# Substitutions in a minibinder against phosphopantetheine adenylyltransferase

Target, phosphopantetheine adenylyltransferase from Spirochaetales: MNKRYAMFPGTFDPPTLGHVDIIKRSAEMYEKVYVVVADNINKKTMFSAQERLEMIEEIFKDSTNIKVCIWDGLVVDFAKANDIGVIVRGVRALNDFSYEFELASLYKQMCPGIEVVLLPTSLKFALLRSSGIREMVAFGADISKLVPELVVQRVNAKIKC

Starting binder: MWYGIKEDGDIFSVVISNDPEKIPKIAPGEILYMREVSTEEDLEKFLRVLEKELREFYRRLAQ

Predicted structure:
């Protein structure tokens, strides 16, 4: 499996500046980065998987080494299918490392050749989660400093009917 | 499994691999610390170093 190819899996509902930070740094580290939008039919989302993919594609439209995909299966199966040697995970706080170490062990049990790379977000995004964004939207709070401008526009369009 | 802490300018990473010889190649920069982690005691030692290195990294970024 190619160690110059990485994937960054996530729900991205919506994409946040924390996600953008990790994707940008991954694109500097690897020859090709797959941003993989999880399509979990058992999870309610604000945006469809296609809407989430389109937002990320627009955010990174000028990039030459980022590919955005939707996937409804196991992360390691996507990695095998695309010759991806590295799974990138973002970490927002020191407490999250223990969870990510457990998840990394699971990935390596399923695919011993896969490598896992954990990237801490900048401190200004350390408490930023998509669920927090969705909650702020529900209470009418300003999200403009936490998500890309495109995402603000898409959230505003979604809540208008 | 082998855990490594790496840094290259403003890129800080933690690398997890079954092969310690791959840690230099998987992520950019210098290895700040690296060890095999097979017991809870090993993990505790790694986490103590990680906390120190991550705090120092953030301090440098905050100026």
């Amino acid at each position: 499996m190619n160690k110059r190819y990485a994937m960054f899996p996530g729900t991205f509902d919506p994409p946040t500046l924390g996600h953008v930070d990790i994707i940008k740094r991954s694109a500097e580290m690897y020859e090709k980065v797959y941003v993989v939008v999880a399509d979990n039919i058992n999870k309610k989302t604000m945006f469809s998987a296609q809407e989430r993919l389109e937002m990320i594609e627009e955010i990174f439209k000028d990039s030459t080494n980022i590919k955005v995909c939707i996937w409804d299966g196991l992360v390691v199966d996507f990695a095998k299918a695309n010759d991806i040697g590295v799974i990138v995970r973002g970490v927002r706080a020191l407490n999250d490392f223990s969870y990510e170490f457990e998840l990394a062990s699971l990935y390596k049990q399923m695919c011993p050749g896969i490598e896992v790379v954990l990237l801490p977000t900048s401190l200004k995004f350390a408490l930023l989660r998509s669920s927090g964004i969705r909650e702020m939207v529900a209470f009418g709070a300003d999200i403009s400093k936490l998500v890309p401008e495109l995402v603000v526009q898409r959230v505003n369009a979604k809540i208008k009917c | 499994m082998w855990y490594g802490i790496k840094e290259d300018g403003d890129i800080f990473s933690v690398v997890i691999s079954n092969d310690p010889e791959k840690i230099p190649k998987i992520a950019p920069g210098e290895i700040l610390y690296m060890r095999e982690v097979s017991t809870e005691e090993d993990l505790e030692k790694f986490l103590r170093v990680l906390e120190k290195e991550l705090r120092e990294f953030y301090r440098r970024l905050a100026q």

All structures and binding effects below were predicted by computation, and none was measured.

## L47F

As a variant of the starting design, which was the first baseline, L47F was predicted to bind about equally well. In the binder's second helix, L47 had packed against target F101. The larger phenylalanine reached target L94 instead, while binder V14 and I16 lost some hydrophobic packing. Gain and loss may have cancelled, and leucine stayed.

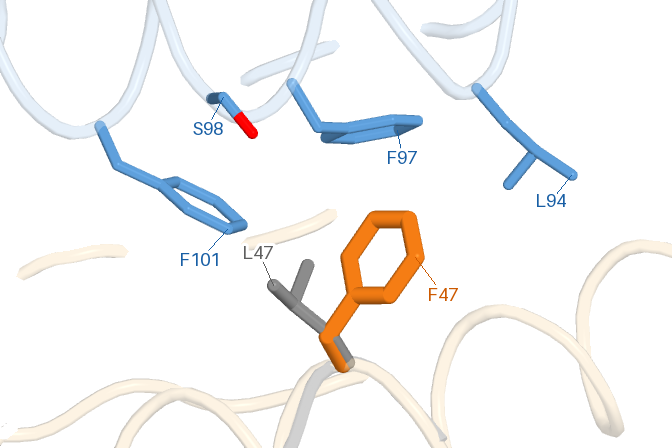
L47F near target L94, F97, S98 and F101, with the old side chain gray, the new one orange and target residues blue. Dashes in these pictures mark polar contacts in a single prediction; only those that persist from model to model count as bonds in the text.

## F46Q

The F46Q variant was dropped, with far worse predicted binding. Binder F46, in the same helix, had rested on target F101, whereas glutamine made no lasting contact. Binder L47 and L50 picked up packing, but V14 lost target F97 and F101. A polar amide was probably a poor partner for this aromatic patch.

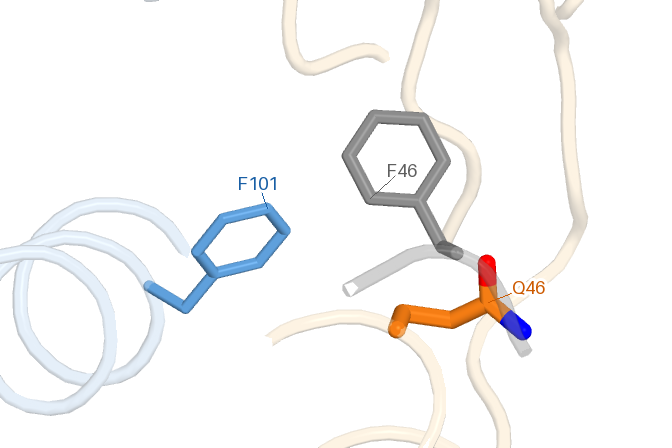
F46Q beside target F101.

## L50A

Per the model, L50A severely impaired recognition of the target. Binder L50, a helical turn further on, had packed against target F97. With alanine, the binder could not be placed reliably. A methyl group was presumably too short to cover the ring, and may also have supported the binder's own core less well.

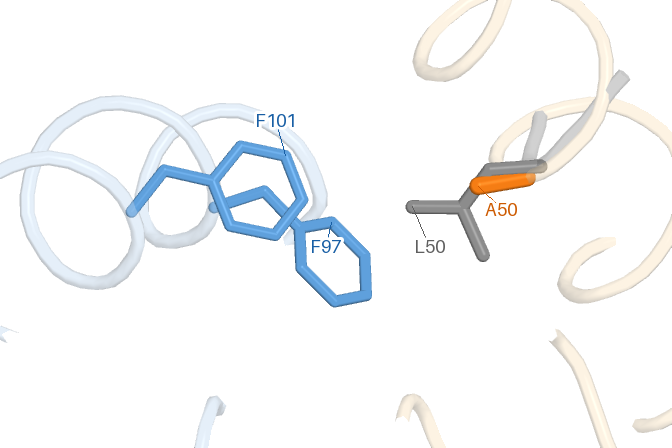
L50A near target F97 and F101.

## S17Q

In summary, S17Q was a major predicted setback. S17, on the binder's second strand, had hydrogen-bonded to target E115, and the variant had no dependable binding pose. Glutamine can donate hydrogen bonds too, but its extra length may not have suited a site where a short hydroxyl already reached the carboxylate.

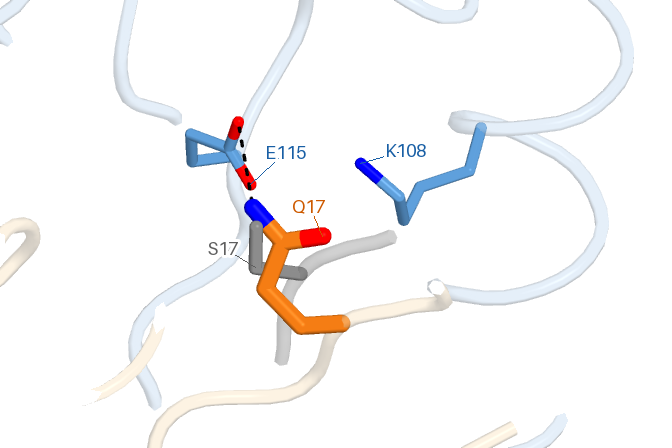
S17Q near target K108 and E115.

## Y58L

Note that Y58L was expected to weaken the complex greatly. Late in the binder's second helix, Y58 had packed on target L123 and hydrogen-bonded to the backbone of target T121. Leucine kept the packing but had no polar group to make that bond, the likely cause of the loss.

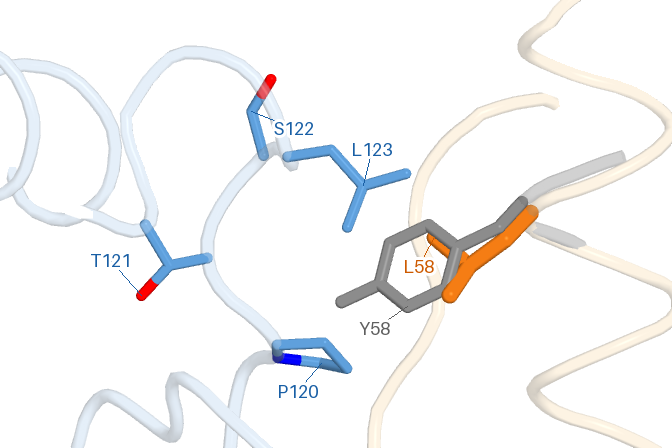
Y58L at the target loop of P120, T121, S122 and L123.

## F12I

As a variant of the baseline, F12I was a much weaker binder in the prediction. F12, on the binder's second strand, had packed against target P120. Isoleucine still touched it, and a salt bridge appeared between binder K22 and target E115. The contacts did not explain the drop, though a branched side chain may cover proline less well than a flat ring.

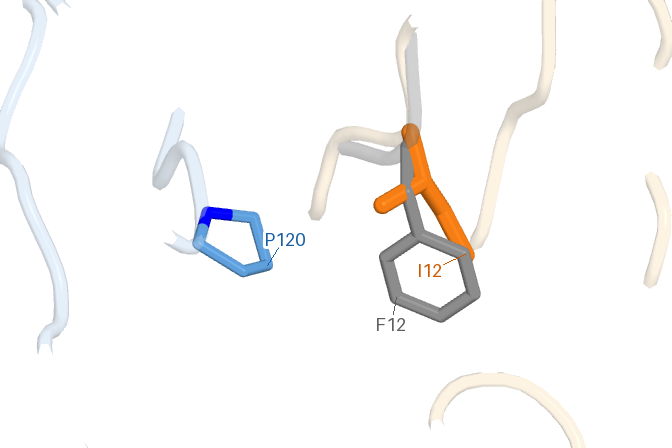
F12I beside target P120.

## F12Y

The F12Y variant was also discarded, as its modelled binding was far worse. Tyrosine kept both the ring and the contact with target P120, so again the contacts gave no explanation. Taken with F12I, this suggested that the site needed phenylalanine's shape and tolerated an added hydroxyl poorly.

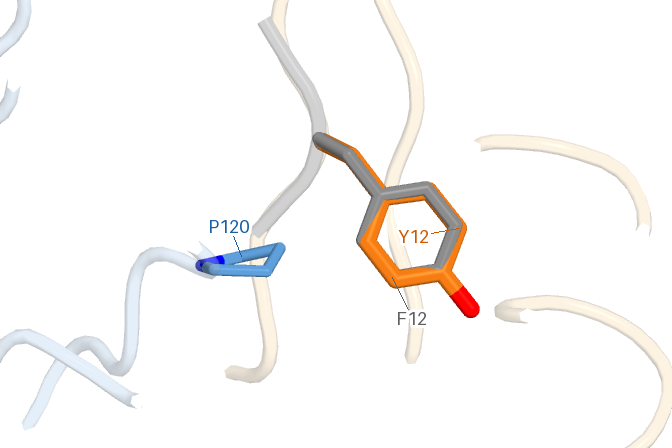
F12Y beside target P120.

## F46M

According to the model, F46M probably enhanced recognition of the target. Methionine packed on target F101, as phenylalanine had. Binder M1 and V37 also reached that ring, while Y3 and V14 lost it, and V14 lost its packing on target L118. Unlike glutamine, methionine kept the site nonpolar, and its flexibility may have let its neighbours settle better around F101. This variant became the baseline.

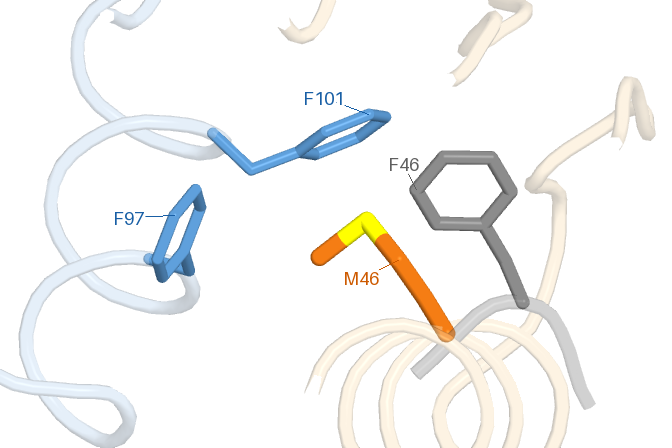
F46M near target F97 and F101.

## Y58R

The verdict on Y58R was a predicted improvement. Like tyrosine, arginine hydrogen-bonded to the backbone of target T121 and packed on target L123, although binder L54 lost touch with target F97. Arginine offers a long aliphatic stem and a hydrogen-bonding tip, the combination leucine lacked. The contacts did not show why it surpassed tyrosine. R58 joined M46 in the baseline.

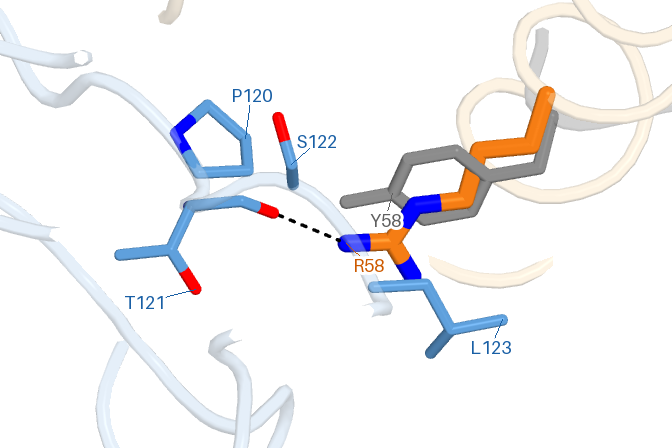
Y58R at the target loop of P120, T121, S122 and L123.

## M46F

The reversion M46F was expected to weaken the complex. Phenylalanine still packed on target F101, but binder M1 and V37 lost that ring as Y3 regained it. Binder V14 recovered its packing on target L118, and binder K22 came close to the like-charged target K3. The preference for methionine thus held with R58 present, and M46 stayed.

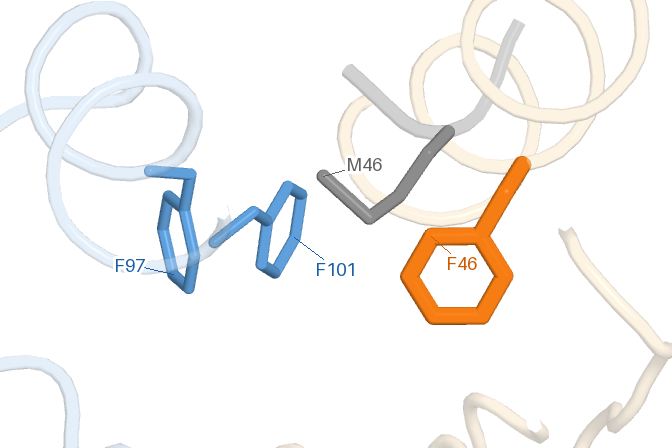
M46F near target F97 and F101.

## K22M

Compared with the baseline, K22M was computed to be about as effective a binder. K22, in the binder's first helix, had only grazed target E115. Methionine packed against target K3 and E115, and binder I26 gained contacts with target K3 and V86. Trading a charge for extra packing apparently mattered little here, so lysine was retained.

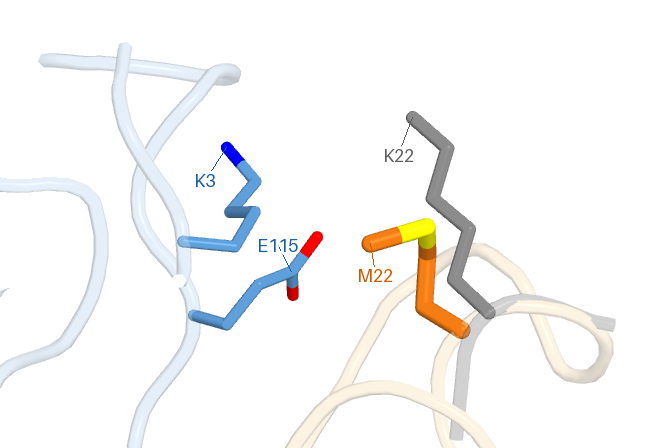
K22M near target K3 and E115.

## P28V

The P28V variant was rejected, with much poorer predicted binding. P28, in the loop after the binder's first helix, had packed on target M29, and valine did too. The contacts left the result unexplained, but proline restricts the backbone and may have held the loop in a useful shape.

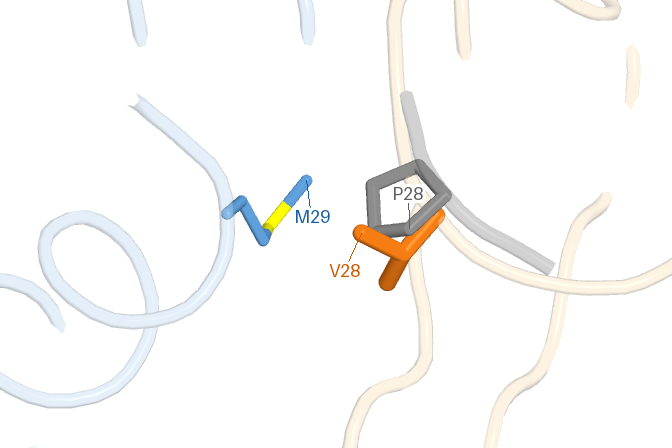
P28V beside target M29.

## V15P

Per the model, V15P badly impaired recognition, and no reliable pose emerged. Binder V15 had only brushed target V116 and V117. However, it lay between binder V14 and I16, whose backbones hydrogen-bonded to target L118 and V116 respectively. Proline lacks an amide hydrogen and fits poorly within a sheet, so it probably distorted the strand that paired with the target.

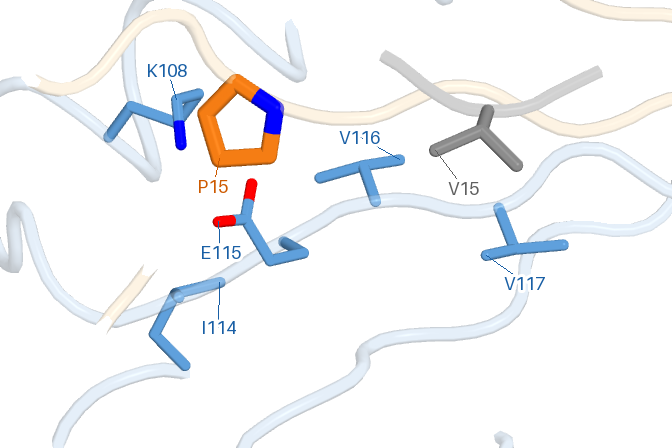
V15P laid onto the earlier design's pose, near target K108, I114, E115, V116 and V117.

## Y3F

Overall, Y3F was a large setback in the calculations. Y3, on the binder's first strand, had made only glancing contact with target F101 in this baseline. Phenylalanine packed against it, and binder V14, I16 and R58 gained contacts, while binder N18 lost its packing on target K108. These changes did not readily account for the drop. The missing hydroxyl may have mattered within the binder itself.

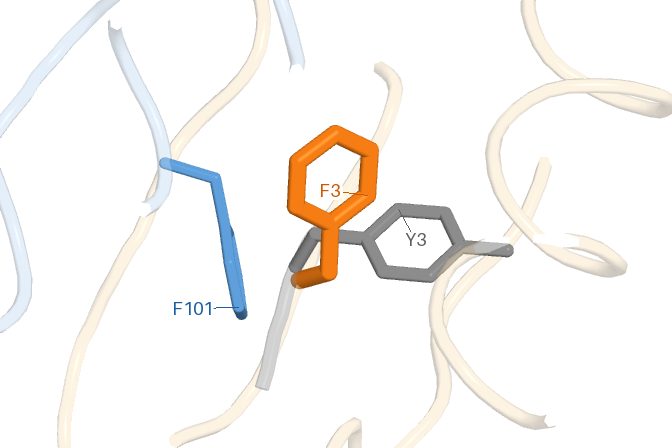
Y3F beside target F101.

## L54M

L54M was expected to weaken the complex with the target. L54, in the binder's second helix, had packed on target P120. Methionine kept that contact and also reached target F97, so lost packing was not an evident cause. The more compact, less flexible leucine may simply have fitted better, and it stayed.

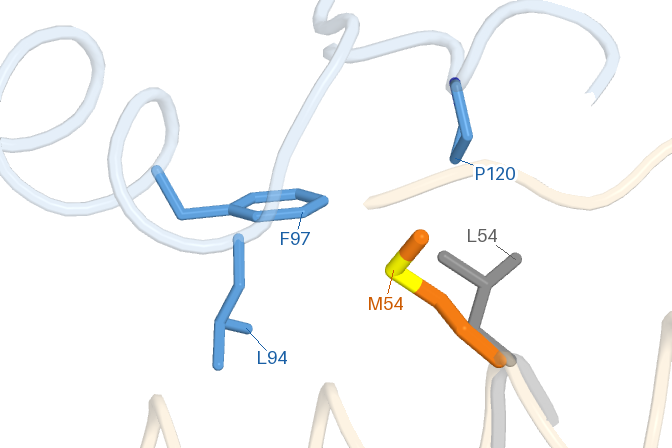
L54M near target L94, F97 and P120.

## I31V

As a variant of the baseline, I31V was predicted to bind about as well. Neither side chain at this position in the binder's third strand made steady contact with the target. Removing one methyl group away from the interface seemed to matter little, and the substitution was not carried forward.

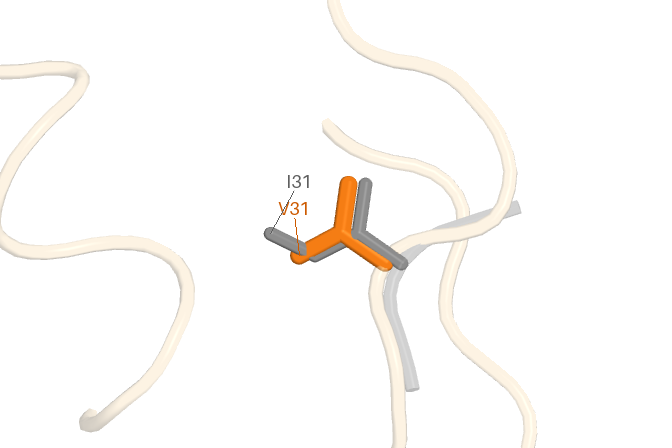
I31V, with no target residue close enough to be drawn.

## D8W

The D8W variant was a keeper, with better predicted binding. D8, on the binder's first strand, had made no stable target contact. Tryptophan packed against E28 and M29 on a target helix, and binder I11 gained packing on target R25. The broad indole probably extended the buried surface, and removing a negative charge near E28 may also have helped.

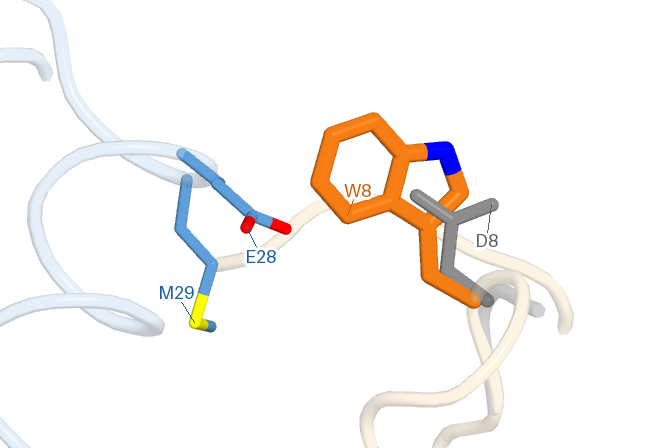
D8W against target E28 and M29.

## The final design

The best design combined F46M, Y58R and D8W. It was predicted to bind far better than the starting design, and its interface was modelled with confidence.

Final binder: MWYGIKEWGDIFSVVISNDPEKIPKIAPGEILYMREVSTEEDLEKMLRVLEKELREFRRRLAQ

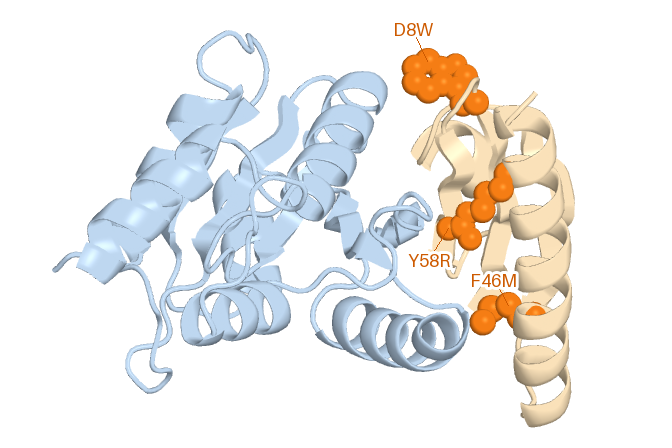
The whole final complex, with the target pale blue, the binder pale orange and the side chains that differ from the start as orange spheres.

## What this target wants from a binder

The predictions favored an undistorted binder strand, with the backbones of V14 and I16 paired to target L118 and V116. That strand did best with phenylalanine at 12 against target P120, no proline at 15, and a short serine at 17 to hydrogen-bond with target E115.

Target F97 and F101 called for nonpolar cover from the binder's second helix. Methionine beat phenylalanine at 46, glutamine there was strongly disfavored, and leucine at 50 was far better than alanine. Further along, leucine was preferred to methionine at 54. Position 58 favored a long side chain able to pack on target L123 and hydrogen-bond to the T121 backbone, with arginine ahead of tyrosine and leucine far behind.

Around target M29, the models favored tryptophan at binder position 8 and proline at 28. The substitutions tried at binder positions 22, 31 and 47 made little difference. Conservative-looking swaps such as F12Y and Y3F were among those to avoid, since keeping or even adding contacts did not ensure better predicted binding.